Substitutions in a minibinder against a Gp138 N-terminal domain-containing protein

The target was the phage protein Gp138 N-terminal domain-containing protein from Chitiniphilus eburneus.

Target sequence, possibly a single domain of the protein: MIGYDNRLIDAMLSGVLAALDGASNPAKVAIYPAPRPADGVPNAAPLVTVPLARPAGTVATGKLTLAPSADGLVLVEGDPAWCRICDGNDRLLLVADVAPQSAPGNAEIILNAERLYAGGAVRIVSGEIAPHG

Starting binder sequence: SSFLNGLKALRKVAYDPEIDRESYYSAFSSQLAFARNIFGGEEVKKLSKKERDEFISIFEEFLKNLDSYGLTKDQIKEAKDLLEEILSYLKNN

The predicted pose of the binder on its target:
């Protein structure tokens, strides 16, 4: 079993952050309902896409903490379950789980709502990426 | 369809001053990226004439009004390129 020191983990996550910031437009989190496909390729448009700031987050203590820049505009009603975290050119970097604040489990992306409604807004309350999850 | 309904929702709120323009463009660009991917493949051939006409109509409306959505010049150029590509797929297949 490989155990990574936090300095190495932070270097790896700094690479992820640099990739998220690599396009002229800000990175984004596209959120989808269940099921999460094994290949990470969605079969429908996202329920909502939340823009990230520039920089897209901060790296410290073995974690990349994402920094949303605004609420997401919900286009499609549904129950969020997973997401694609992409650079500003919609190139995928990460697939992650999404959960509401009321039942966060081990999800990387935590929202302020359980069900999303078209025309509404949603906020990412917490977005943390670590090697384990 | 759920996709067409999402595009209609996006059109409905295009001029809403309560909606942050980065939130709007984030939603807008994601819809365009999805459209390019599915209509650039085999799904475009499966559309009925009615569905095809509805998609063409809404994407043409987006293209016509793109300068009025409060987007940056870079966002407008990116979206214009995507919209023209999507419309090409819809009209030529």
């Amino acid at each position: 079993m490989i155990g990574y020191d936090n300095r190495l983990i932070d270097a790896m996550l700094s690479g992820v952050l640099a990739a998220l910031d690599g396009a002229s437009n800000p990175a984004k989190v596209a959120i989808y309902p269940a099921p999460r496909p094994a290949d990470g390729v969605p079969n429908a448009a996202p329920l909502v896409t939340v823009p990230l700031a520039r920089p897209a987050g901060t790296v410290a203590t073995g974690k990349l903490t994402l920094a949303p820049s605004a609420d997401g505009l919900v286009l499609v009603e549904g129950d969020p379950a997973w997401c694609r975290i992409c650079d500003g050119n919609d190139r995928l970097l990460l697939v992650a789980d999404v959960a509401p604040q009321s039942a966060p489990g081990n999800a990387e992306i935590i929202l302020n709502a359980e069900r999303l409604y078209a025309g509404g807004a949603v906020r990412i309350v917490s977005g943390e990426i670590a090697p384990h999850g | 369809s759920s996709f067409l309904n999402g595009l209609k929702a996006l059109r409905k709120v295009a001029y809403d001053p309560e909606i942050d323009r980065e939130s709007y463009y984030s939603a807008f660009s994601s819809q365009l990226a999805f459209a390019r991917n599915i209509f650039g493949g085999e799904e475009v051939k499966k559309l009925s004439k009615k569905e095809r006409d509805e998609f063409i109509s809404i994407f043409e409306e987006f293209l016509k009004n793109l300068d009025s959505y409060g987007l940056t010049k870079d966002q407008i150029k990116e979206a214009k390129d995507l919209l023209e590509e999507i419309l090409s797929y819809l009209k030529n297949n």

All structures and effects on binding came from a prediction model and its assessment of the interface, and none was measured.

The first variant changed binder E to Y at position 22, in helix 2, where the glutamate grazed target P26 and P51. It was less likely to bind, by the model, and the starting design remained the template, the best design so far and the basis for the next variant. No reliable complex was predicted, so poor accommodation of the bulky ring was only a possible explanation.

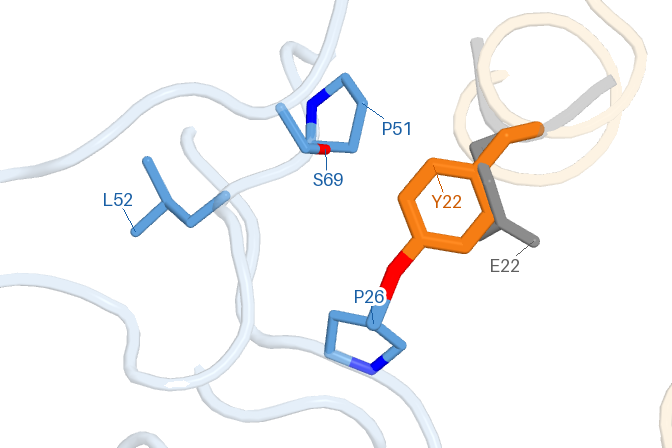
E to Y at position 22 near target P26, P51 and S69, with the old side chain gray, the new one orange and target residues blue. Dashes in these pictures mark polar contacts in a single prediction; a bond that most other predictions lack is treated as absent in the text.

Binder A27, also in helix 2, rested against target L73 and L75. Substituting A to P at position 27 was predicted to be deleterious, and the alanine stayed. The model could not place this binder with confidence. Proline lacks the backbone amide hydrogen that a helix uses for hydrogen bonding, so it may have distorted this segment.

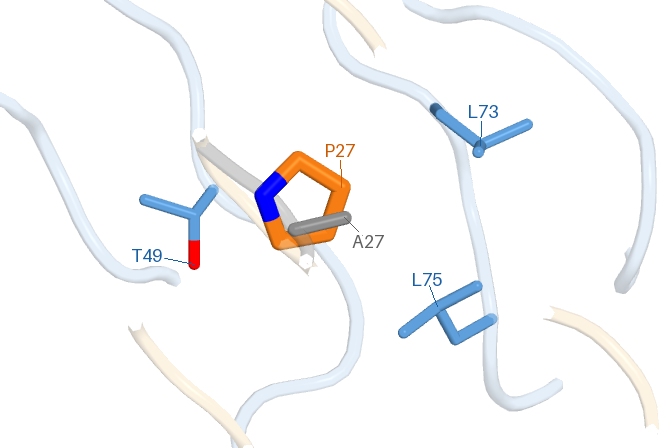
A to P at position 27, laid onto the template's pose, with target T49, L73 and L75.

Farther along the helix, F to L at position 34 replaced a ring that lay against the target loop of N43, A44 and A45. The variant was inferior by the score and was dropped. Its binding geometry was uncertain, but leucine plausibly could not cover the loop as the broad, flat phenylalanine had.

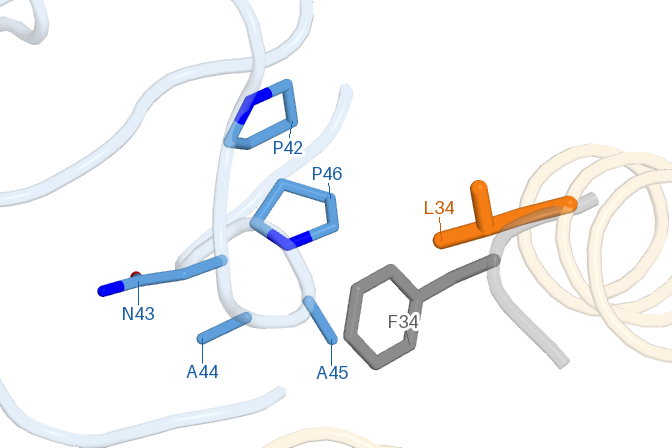
F to L at position 34 beside target residues P42 through P46.

In helix 5, E to S at position 78 shortened a side chain that hydrogen-bonded to target N25. This variant was expected to be a much stronger binder and became the template. Serine kept a bond to N25, while binder Y25 gained both a hydrogen bond and packing with that same asparagine. The smaller, uncharged residue may have let helices 2 and 5 settle around it together.

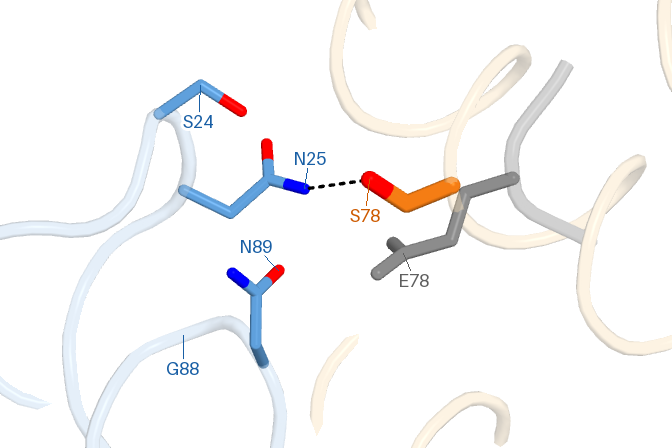
E to S at position 78 with target S24, N25, G88 and N89.

Binder S30, in helix 2, sat against target T49 and hydrogen-bonded to it. Changing S to E at position 30 was predicted to be strongly deleterious, so serine was retained. The glutamate touched target K28, A30, P46 and T49, forming a salt bridge with K28 and a hydrogen bond to target Y32. However, it lost the bond to T49 and brought negative charge near target D90, costs that probably outweighed the additions.

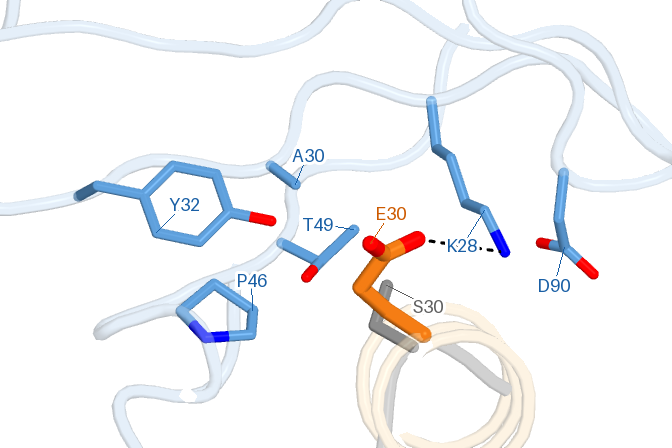
S to E at position 30 among target K28, Y32, T49 and D90.

One helical turn away, S to A at position 26 removed a hydroxyl bonded to the backbone of target T49, from a residue that also touched T49 and P51. The variant was more likely to bind, by the model, and was adopted as the template. Alanine preserved the packing without the hydrogen bond. In this fairly nonpolar spot, the bond may not have repaid the cost of stripping water from the hydroxyl.

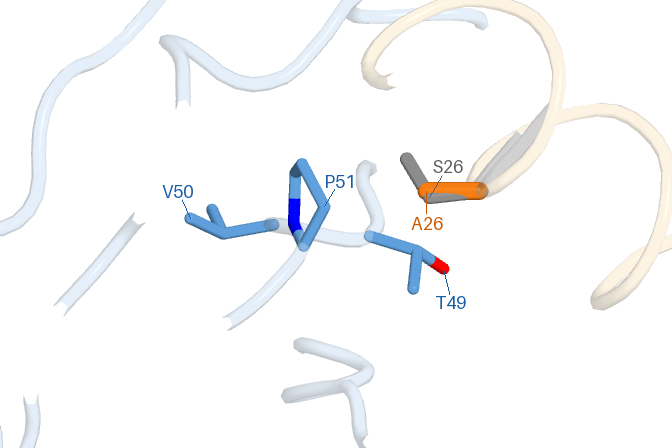
S to A at position 26 against target T49, V50 and P51.

In helix 1, V to M at position 13 lengthened a residue that only just reached target L73. The substitution was predicted to be neutral and was not kept. Methionine made fuller contact with L73, but binder I19 and A27 already touched that leucine, perhaps leaving little to gain.

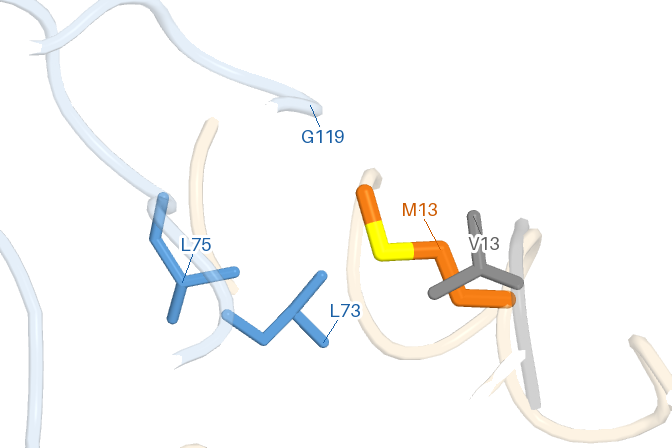
V to M at position 13 with target L73, L75 and G119.

Next came A to F at position 26, where the binder's methyl group nestled against target T49 and P51. This variant was far inferior by the score, and the template stood. No dependable pose emerged. The ring was presumably too large for a place where helix 2 ran close to the target strand.

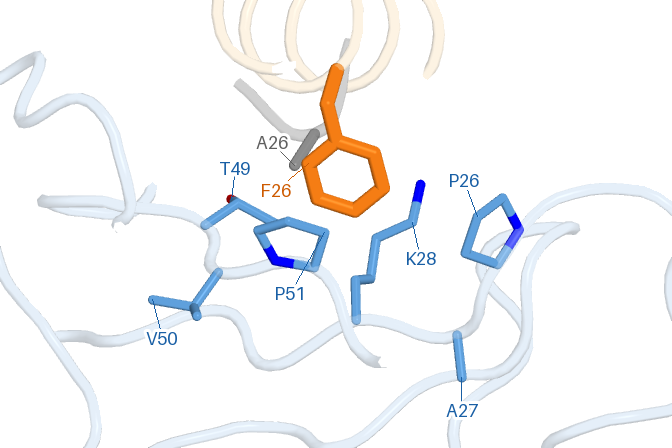
A to F at position 26 near target P26, K28, T49 and P51.

Another variant combined D to F at position 20, a loop residue touching target A70, with A to F at position 27, which faced target L73 and L75. It was expected to be a much weaker binder and was discarded. Binder F20 met target L73 and A121, while F27 met target L47, V48, T49 and L75. Binder Y24, S29 and F34 gained contacts, but I19 lost target L73 and Q31 lost target L75. The added bulk seemed to have shifted the interface, although neither substitution could be blamed alone.

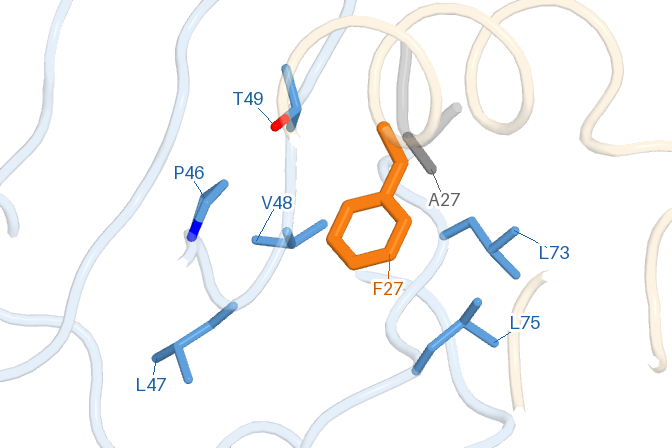
A to F at position 27 with target L47, V48, T49, L73 and L75.

A to L at position 9, in helix 1, was paired with I to T at position 76, in helix 5. Neither original residue had a consistent contact with the target. The pair was predicted to be beneficial, and both entered the template. Binder L9 now reached target L75 and A118, whereas T76 still made no lasting contact. Extra hydrophobic burial by the leucine was a plausible reason, but the two effects were not separated.

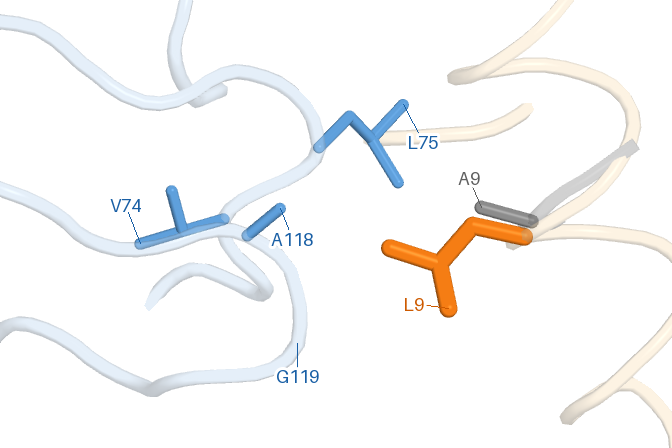
A to L at position 9 beside target V74, L75, A118 and G119.

Within helix 2, E to D at position 22 and A to G at position 33 shortened residues that touched target P51 and D90, respectively. The variant was about as likely to bind as the template, by the model, and neither substitution was carried forward. Aspartate stayed against P51, glycine only skimmed D90, and binder S30 gained contact with target P46. Small gains and losses may have cancelled out.

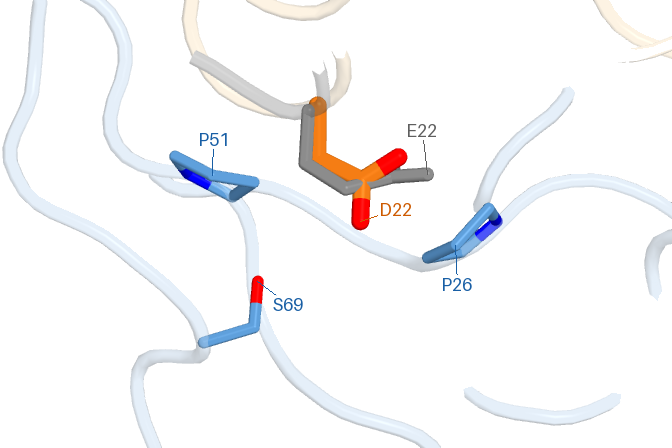
E to D at position 22 with target P26, P51 and S69.

Binder D20 leaned on target A70 from the loop before helix 2. With D to P at position 20, the design was comparable by the score, leaving the template unchanged. Proline scarcely reached A70, which suggested that this contact mattered little and that the loop could accept a more rigid residue.

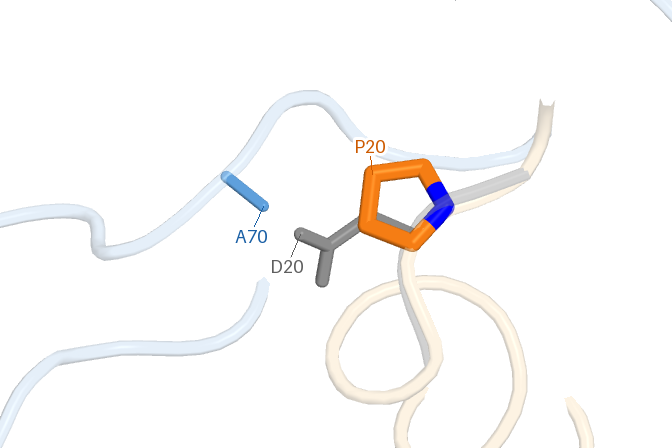
D to P at position 20 next to target A70.

In helix 1, G to T at position 6 added a side chain where the binder had only brushed target L75. The predicted effect was neutral, and glycine remained. Threonine did settle against L75, but its modest helix propensity may have offered little improvement, and the extra contact brought no evident benefit.

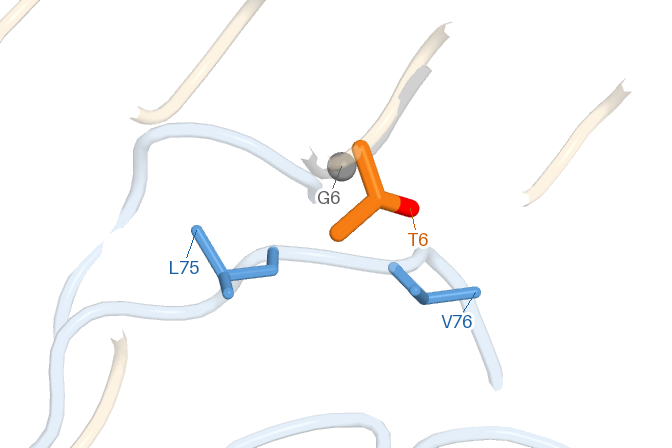
G to T at position 6 with target L75 and V76.

A to E at position 26 put a charge where the binder's alanine met target T49 and P51. By the model, this variant was far less likely to bind, and it was set aside. Glutamate kept those neighbors and formed a salt bridge with target K28, yet binder F3, S30 and D74 lost their packing against target A45, T49 and S24, respectively. As with phenylalanine, size was the likely problem, here disturbing even distant contacts.

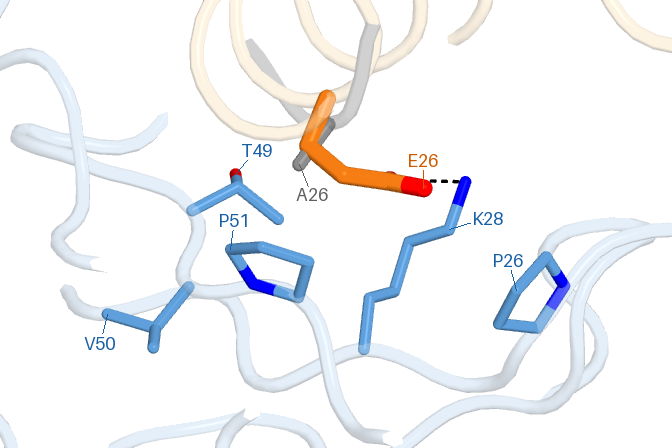
A to E at position 26 among target P26, K28, T49 and P51.

Binder A33, in helix 2, lay against target D90. The variant carrying A to T at position 33 was expected to bind about as well as the template and was not adopted. Threonine kept the contact and added a hydrogen bond to D90, which may merely have replaced bonds to water.

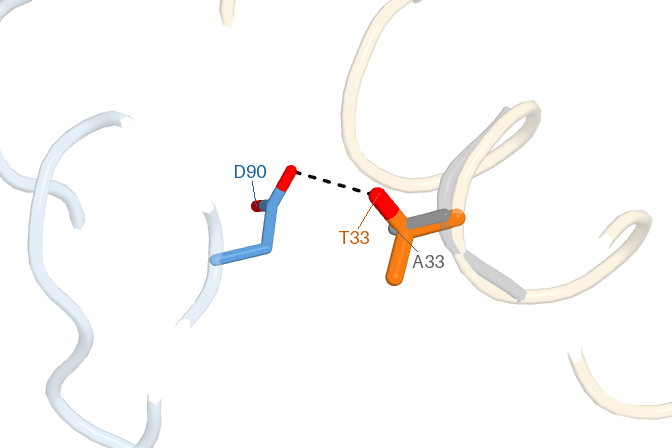
A to T at position 33 beside target D90.

Back in helix 1, L to F at position 9 exchanged the leucine touching target L75 and A118 for an aromatic residue. The two designs were similar by the score, so leucine stayed. The ring held on to target L75 and traded A118 for L73 and G119, apparently an even exchange of surface.

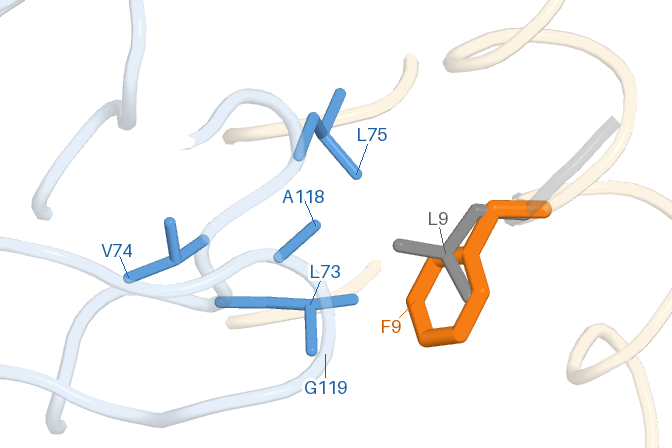
L to F at position 9 with target L73, L75, A118 and G119.

Binder Y25, in helix 2, both rested on target N25 and hydrogen-bonded to it. Substituting Y to W at position 25 was predicted to be neutral, and the template kept its tyrosine. Tryptophan lost the hydrogen bond but spread across target N25, P26 and K28, while binder D74 gained a backbone hydrogen bond to N25. These additions probably made up for the loss.

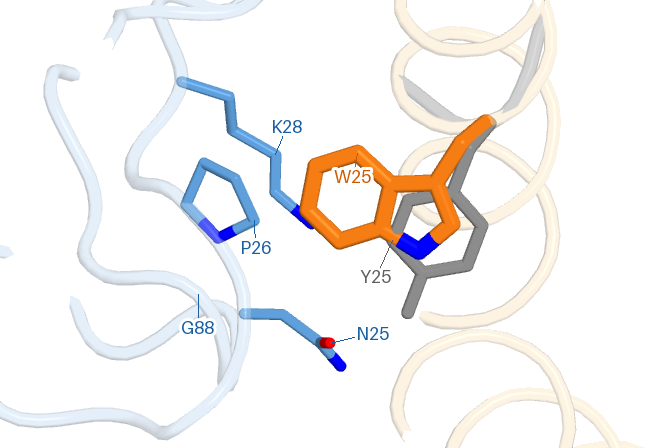
Y to W at position 25 near target N25, P26, K28 and G88.

L to R at position 9 introduced a positive charge where the binder's leucine contacted target L75 and A118. Binding was about equally likely, by the model, and the template was unchanged. Arginine maintained both contacts and also reached target G119, its aliphatic stem perhaps standing in for leucine.

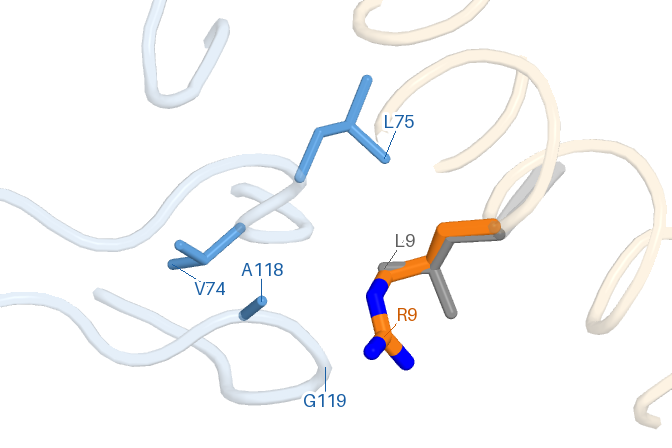
L to R at position 9 with target V74, L75, A118 and G119.

The best design overall carried A to L at position 9, S to A at position 26, I to T at position 76 and E to S at position 78. It was expected to be a much stronger binder than the starting design, and its interface was predicted with confidence.

Final binder sequence: SSFLNGLKLLRKVAYDPEIDRESYYAAFSSQLAFARNIFGGEEVKKLSKKERDEFISIFEEFLKNLDSYGLTKDQTKSAKDLLEEILSYLKNN

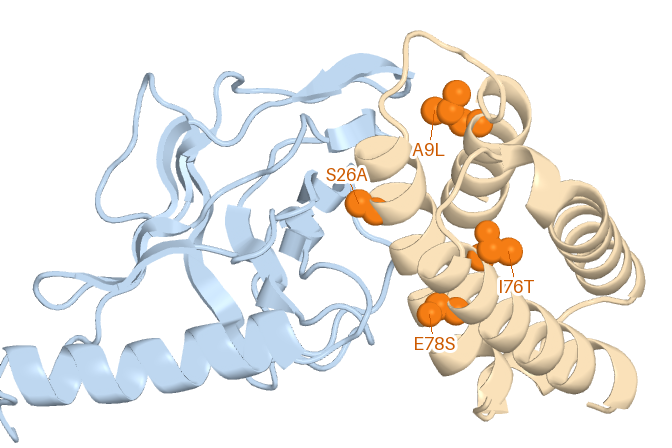
The whole final complex, with the target pale blue, the binder pale orange and the side chains that differ from the start as orange spheres.

The predictions favored a binder whose helix 2 lay close to the target through small side chains: alanine at position 26 against target T49 and P51, alanine at 27 against target L73 and L75, and serine at 30 bonded to target T49. Phenylalanine was preferred to leucine at binder position 34, over the target loop from N43 to A45. The largest predicted gain came from a small polar residue, serine, at position 78, which engaged target N25 alongside binder position 25, where tyrosine and tryptophan served alike. At position 9, leucine, phenylalanine and arginine all covered target L75 comparably, although the gain over alanine was seen only together with threonine at 76.

The changes to avoid, according to the predictions, were proline at binder position 27, tyrosine at 22, phenylalanine at 26 or at 20 and 27 together, and glutamate at 26 or 30, even with a salt bridge to target K28. Added contacts at binder positions 6, 13 and 33 made little difference, so preserving the close fit of helix 2 appeared to matter more than adding interactions around it.